# A minibinder against ModE from Desulfovibrionaceae

Target, annotated as the DNA-binding or molybdate-binding domain of ModE: MHDITPTQRLHLWLESGQDMFLGLGRVQLLERVEEYGSLNKAAQAMGMSYRAAWGRLKRSESVLGAALVEKSGPKQGFRLTELGRDLVKRFRDWHAEVEAFALDRARQTFPWPVEPFDEPCPADIPGDPDTSRRC

Starting binder, 63 residues: GKNLTIKILIDIYLNYPSGRIIVSSNEITIDIDDDKPTITKKLIELIEIQNKEVKEYEKEYLQ

The two are predicted to dock like this:
Amino acid sequence: MHDITPTQRLHLWLESGQDMFLGLGRVQLLERVEEYGSLNKAAQAMGMSYRAAWGRLKRSESVLGAALVEKSGPKQGFRLTELGRDLVKRFRDWHAEVEAFALDRARQTFPWPVEPFDEPCPADIPGDPDTSRRC
Amino acid sequence: GKNLTIKILIDIYLNYPSGRIIVSSNEITIDIDDDKPTITKKLIELIEIQNKEVKEYEKEYLQ
């Protein structure tokens, strides 16, 4: 029996009906908005256009019925709303909990080590089914 | 209104010098109203299916 070390990758996202509105990619985008204070810089950091970033955030806000980002300053300056900041925190906590639980159960079930997936997701936004399964 | 759901998909990769292959890919749906025991049961069942698939892959292709 040769040694194997499988890696386990978690994809987690929220839907309303069949419409995805929050996943790791949008959380990453929101985190970049908070970091840079700019949606344009956040979009560049994610490898996407400003229009694409804006559109995705507005779709999430439409499903939630509340703002996740708000204008801060004269030009494309943005920050997270209190709700946006809270959702990012809760998503990250829950993602970490689910991932840890899944790893713990896999390691209890099998005789080989299982490692977490530790590569960053590509600059794709969850909501495209093909990209949500790749990395 | 619309049902609010949480989607969880877990991929298991085997890593080789030549590249990475997916040996298991399974998805579950959690309704936002599911209680904690139900969520835990769904996650355990998903992981057990994945672990079985990895073991079957090992028996068939890694001998």

The site had two parts. The binder's first strand paired with the target's strand from T7 to E15, while the binder's helix lay along the target's F101, R105 and T109 and reached the loop holding F110 and W112. Every structure and binding effect here came from prediction, so these are presumably fair guesses rather than measurements.

Each trial edited the current lead, initially the starting binder. Edited positions always belong to the binder.

## The paired strand

Trial 1 combined T to D at position 5, N to Q at 15 and E to F at 27. Binder T5 had paired with the backbone of target E15, N15 had hydrogen-bonded to target T7, and E27 had touched target W13 and formed a salt bridge with R133. Here is what the edits did: they sharply lowered predicted affinity, and were dropped. No reliable complex emerged. Charge repulsion near target E15 or the lost salt bridge might have contributed, but neither was isolated.

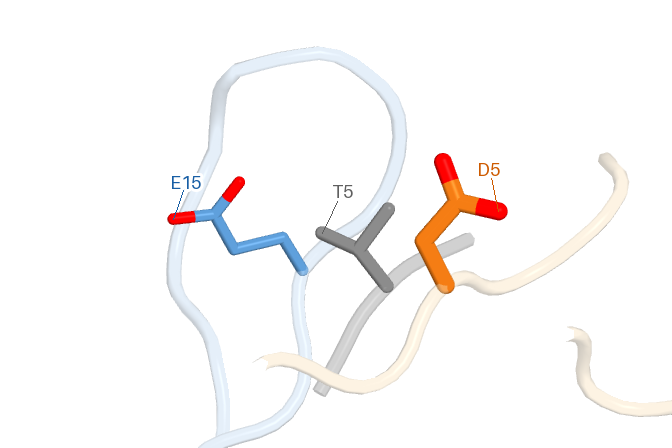
T to D at position 5 beside target E15, with the old side chain gray, the new one orange and target residues blue. Only one of the repeated predictions is pictured each time, with dashes for its possible hydrogen bonds; only those that persist from model to model count as bonds in the text.

Trial 2 made I to V at position 6, L to I at 9 and E to G at 58. The old residues had contacted the target's L12, L14 and W94; H11 and W13; and W112, respectively. Together the edits were a setback for predicted binding and were discarded. Binder V6 and I9 kept those partners, and I9 added target R133, but G58 lost W112. Glycine also tends to weaken helices, making it a plausible but unproven cause.

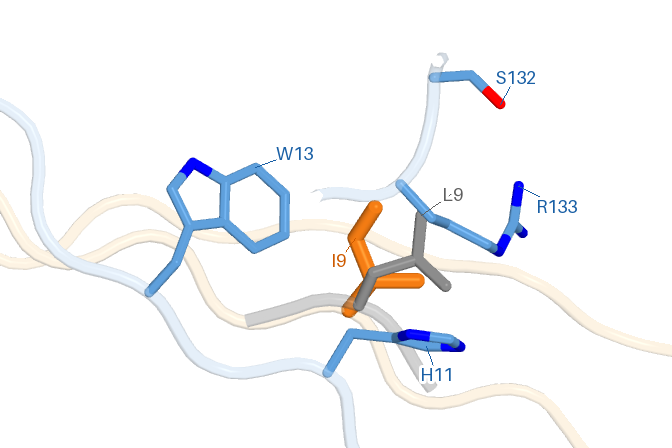
L to I at position 9, with target H11, W13, S132 and R133.

Trial 3 made I to R at position 10, which had rested against target Q8. Predicted affinity stood far below that of the current lead, which stayed. The variant could not be placed with confidence. A long, charged side chain probably suited poorly a spot near the target's nonpolar L10, A106 and F110.

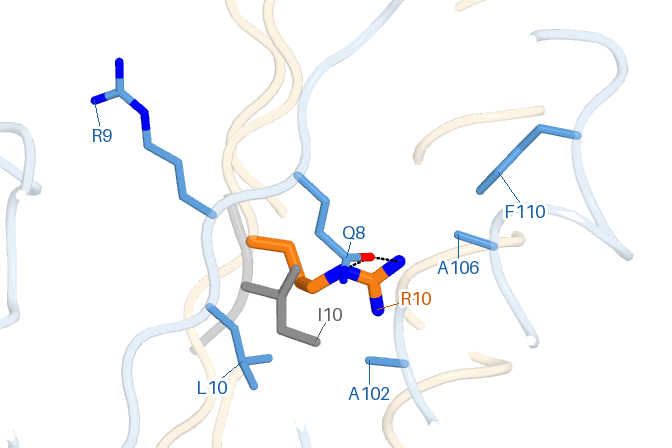
I to R at position 10, with target Q8, L10, A106 and F110 among its surroundings.

Trial 4 made T to F at position 5, the backbone partner of target E15. The predicted call was no difference, and the edit was not kept. Binder F5 preserved the pairing and touched target G17, suggesting that the backbone mattered more here than the threonine side chain.

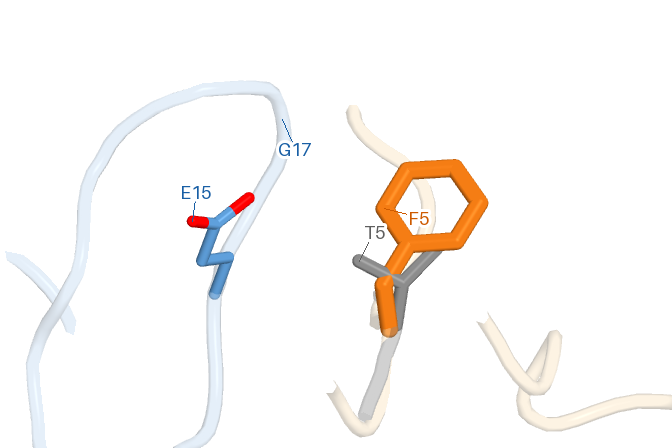
T to F at position 5, with target E15 and G17.

Trial 5 made L to K at position 14, which had nestled against target I4 and P6. The variant's modelled grip was far looser, and it was rejected. No dependable binding arrangement was found, probably because this nonpolar patch offered nothing to offset lysine's charge.

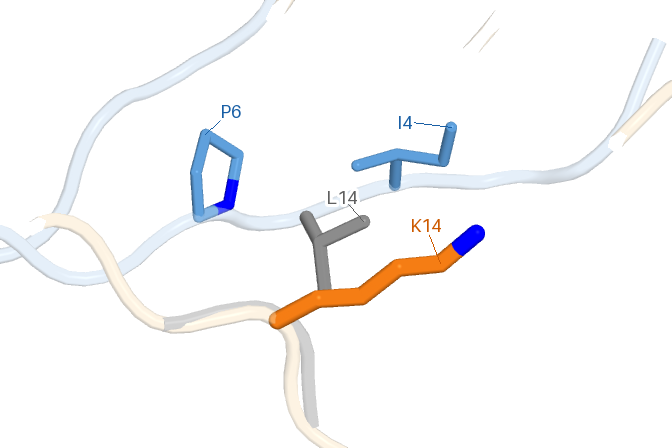
L to K at position 14, with target I4 and P6.

Trial 6 made L to I at position 4, which had touched target S16 and F21. This left predicted affinity essentially unchanged, so the lead stayed. Isoleucine lost S16 but held F21, which either hydrophobic side chain apparently served.

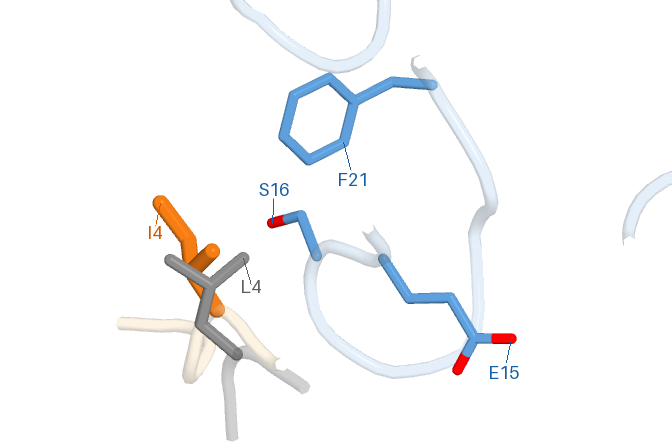
L to I at position 4, with target E15, S16 and F21.

Trial 7 combined D to Q at position 11, Y to S at 13 and V to Y at 54. Binder D11 had hydrogen-bonded to target H11, Y13 had lain against target R9 and F117, and V54 had touched target W112. The set hurt predicted binding and was dropped. Backbone pairing survived, but the side-chain contacts at 11 and 13 vanished, while binder Y54 added target P6. The losses may have outweighed that gain.

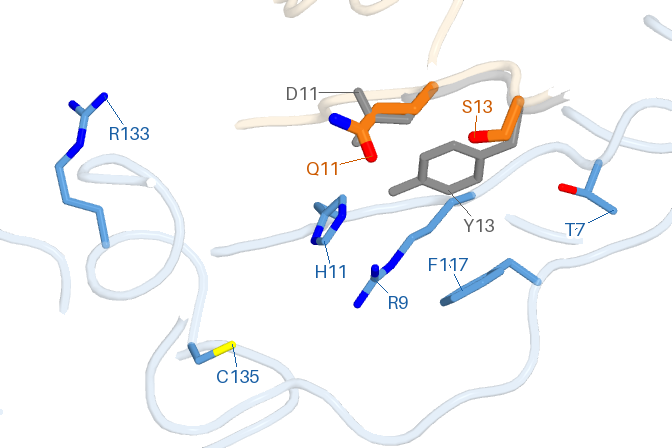
D to Q at position 11 and Y to S at 13, with target residues including T7, R9, H11 and F117.

## The helix and the strand beside it

Trial 8 made Q to N at position 50, a helix residue with no steady target contact. Predicted affinity stood above that of the current lead, and this variant replaced it. Binder N50 showed no steady contact in this comparison either, although binder I30 now touched target W94. The contacts did not clearly explain the gain.

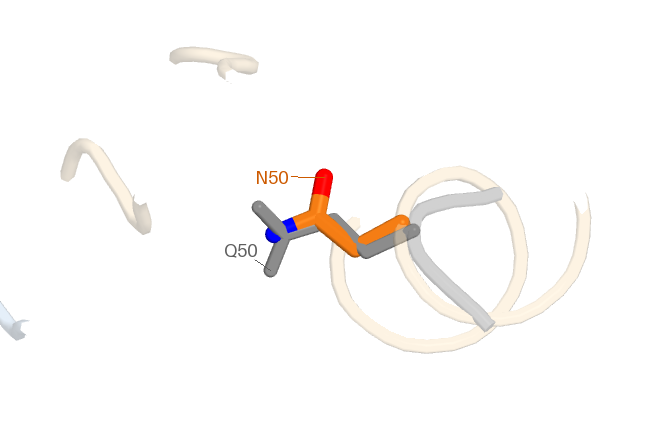
Q to N at position 50, with no target residue close enough to draw.

Trial 9 made L to K at position 9, which had lain against target H11 and W13. The predicted verdict was a tie, so leucine stayed. Lysine kept both contacts and the backbone pairing, and reached target P126. Its aliphatic stem could presumably stand in for leucine against the rings.

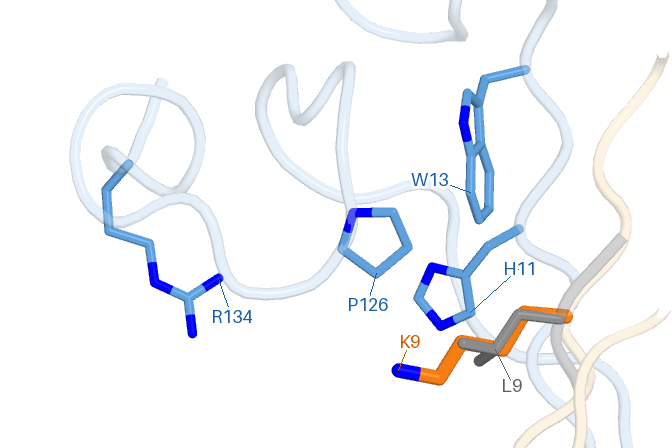
L to K at position 9, with target H11, W13, P126 and R134.

Trial 10 made Y to I at position 16, which touched target I4 in the current lead. The modelled grip was no tighter or looser, and the edit was left out. The contact disappeared, suggesting that it had contributed little.

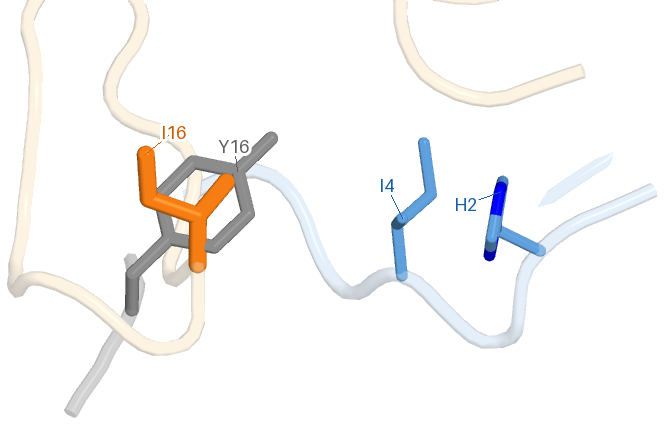
Y to I at position 16, with target H2 and I4.

Trial 11 combined N to P at position 3, L to I at 4 and T to E at 40. Binder N3 had bonded to the backbone of target G17, L4 had touched target F21, and T40 had lacked a steady partner. The edits raised predicted affinity, and all were carried into the new lead. Positions 3 and 4 kept their contacts, and binder E40 reached target F101. Since the edit at 4 had been neutral alone, a loop stiffened by proline or the longer side chain at 40 seemed likelier explanations, though neither was tested separately.

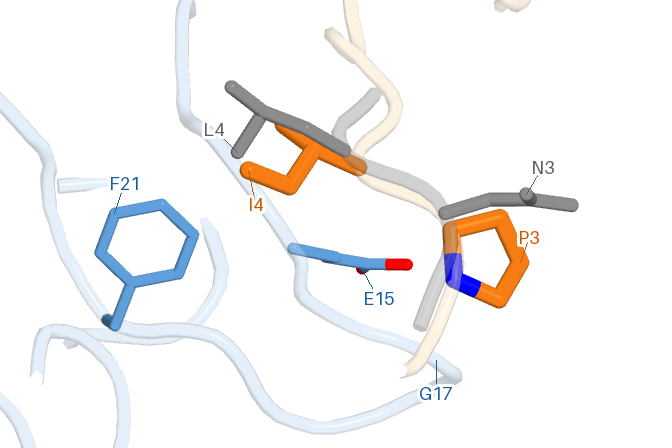
N to P at position 3 and L to I at 4, with target E15, G17 and F21.

Trial 12 made I to Y at position 6, L to T at 9 and E to M at 58. Binder I6 had touched target L12 and W94, and L9 target H11 and W13. Binder E58 had contacted target M1, H2 and W112, hydrogen-bonding to H2. The combination was a large setback for predicted binding and was discarded. Binder Y6 traded target L12 for L14, T9 no longer leaned on target H11, and M58 retained only target W112. Crowding at 6 or the lost hydrogen bonds at 58 could have been responsible.

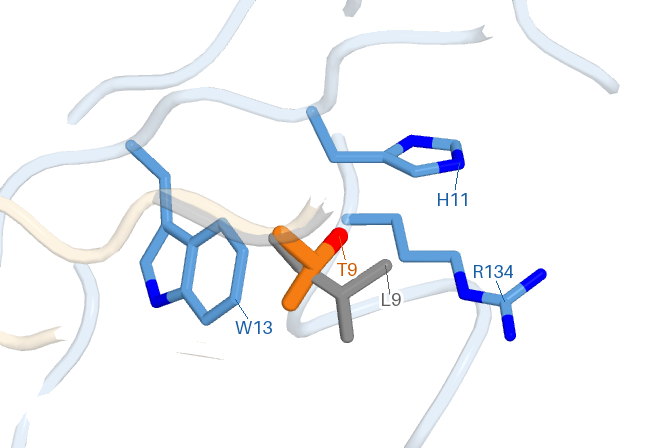
L to T at position 9, with target H11, W13 and R134.

## The chain ends and the helix face

Trial 13 made K to I at position 55, which had touched target P111 and W112. Predicted affinity stood level with that of the current lead, which stayed. Isoleucine kept only W112, so lysine's charge seemed dispensable.

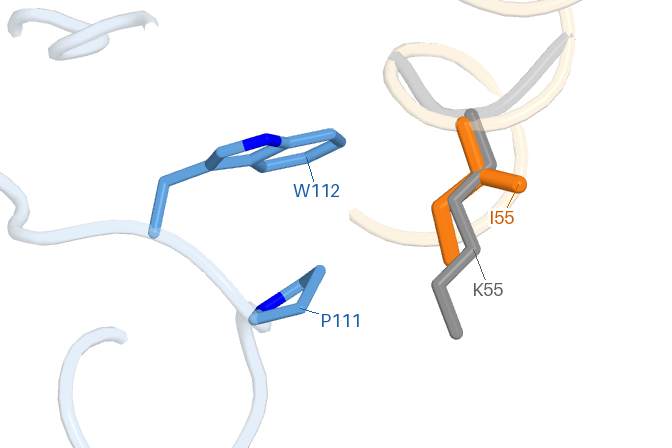
K to I at position 55, with target P111 and W112.

Trial 14 made G to H at position 1, which had no steady target contact. The predicted call was again no difference, and glycine stayed. Histidine found no partner either, as might be expected at a free chain end.

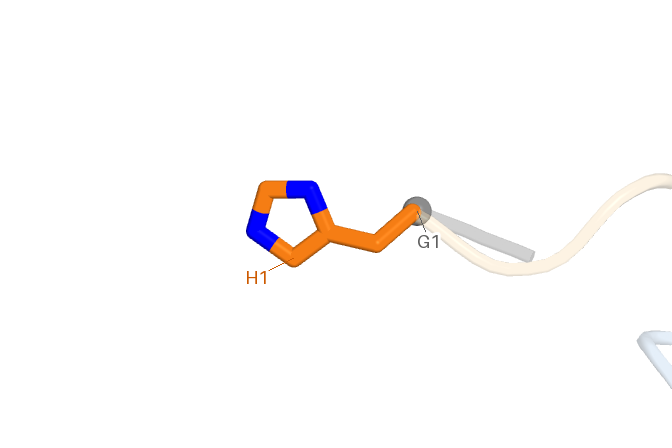
G to H at position 1, with no target residue close enough to draw.

Trial 15 combined K to P at position 2, K to R at 41 and K to I at 55. Binder K2 had touched target S16 and G17 and formed a salt bridge with D19. Binder K41 had lacked steady contacts, and K55 had met target P111 and W112. The predicted grip was about as tight as before, and none was kept. Binder P2 only grazed the target, R41 remained unengaged and I55 held both partners. The lost salt bridge was apparently not essential.

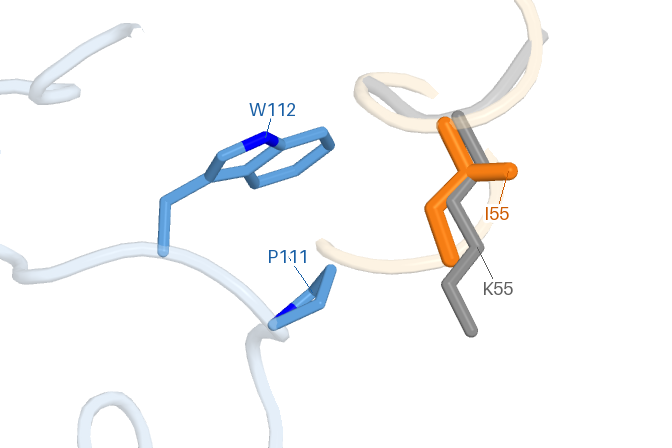
K to I at position 55, alongside target P111 and W112.

Trial 16 made Q to H at position 63, which had only brushed target H2. This left predicted affinity about where it was, and the lead stayed. The new residue's backbone hydrogen-bonded to target H2, but a bond between chain ends probably added little.

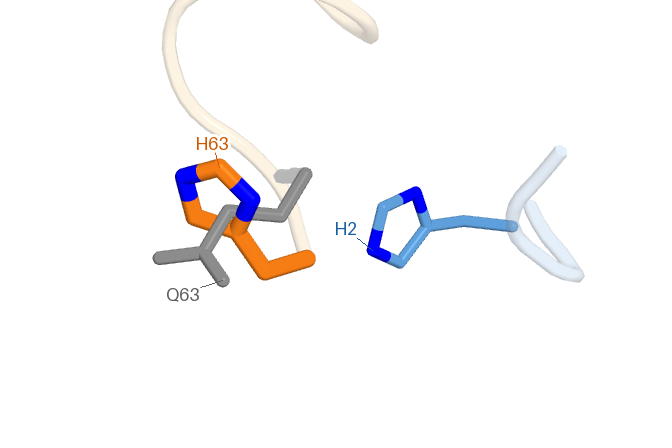
Q to H at position 63, with target H2.

Trial 17 combined I to P at position 12, L to V at 43 and E to L at 48. Binder I12 had contacted target Q8 and F110, L43 had rested on target F101, and E48 had skimmed target T109. The edits were a severe setback for predicted binding and were rejected. No trustworthy complex was obtained. Proline lacks a backbone NH and may have disrupted the strand, though the other edits could share the blame.

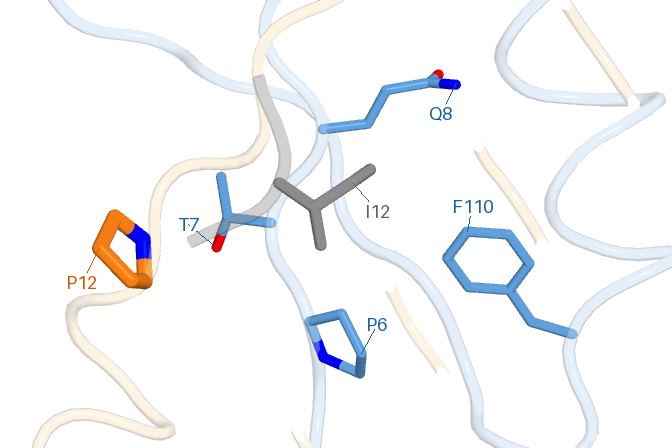
I to P at position 12, laid onto the earlier design's pose, with target P6, T7, Q8 and F110.

## The whole interface

The best design came from trial 11, with this sequence: GKPITIKILIDIYLNYPSGRIIVSSNEITIDIDDDKPTIEKKLIELIEINNKEVKEYEKEYLQ

It carried N to P at position 3, L to I at 4, T to E at 40 and Q to N at 50. Its interface was confidently modelled, with binder N50 now touching target F110, and its predicted binding was far better than at the start.

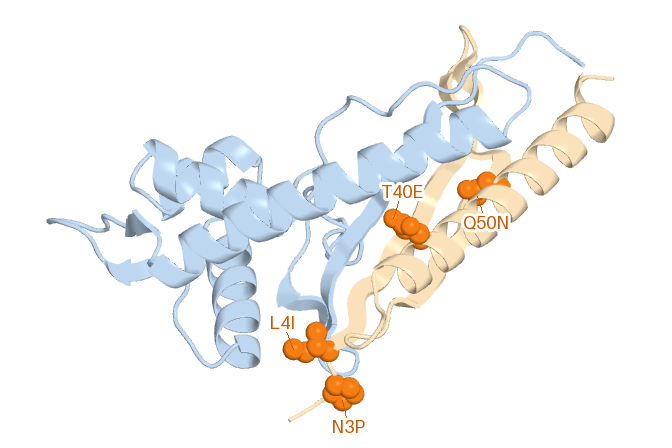
The final complex, with the target pale blue, the binder pale orange and side chains that differ from the start as orange spheres.

The predictions favored an unbroken binder strand paired with target T7 to E15. Positions 10 and 14 wanted hydrophobic side chains, and a positive charge at either was very costly. Position 4 accepted leucine or isoleucine against target F21, while positions 1, 5, 9, 16, 55 and 63 each tolerated a quite different residue.

On the binder's helix, the favored design set L43, I44 and I47 against the target's F101 to T109 surface, and V54 and E58 against target W112. It also kept N50, and P3 together with E40. With less certainty, because they were changed only in groups, the predictions favored retaining binder I6, D11, Y13, N15, E27 and E58, and avoiding proline within the paired strand.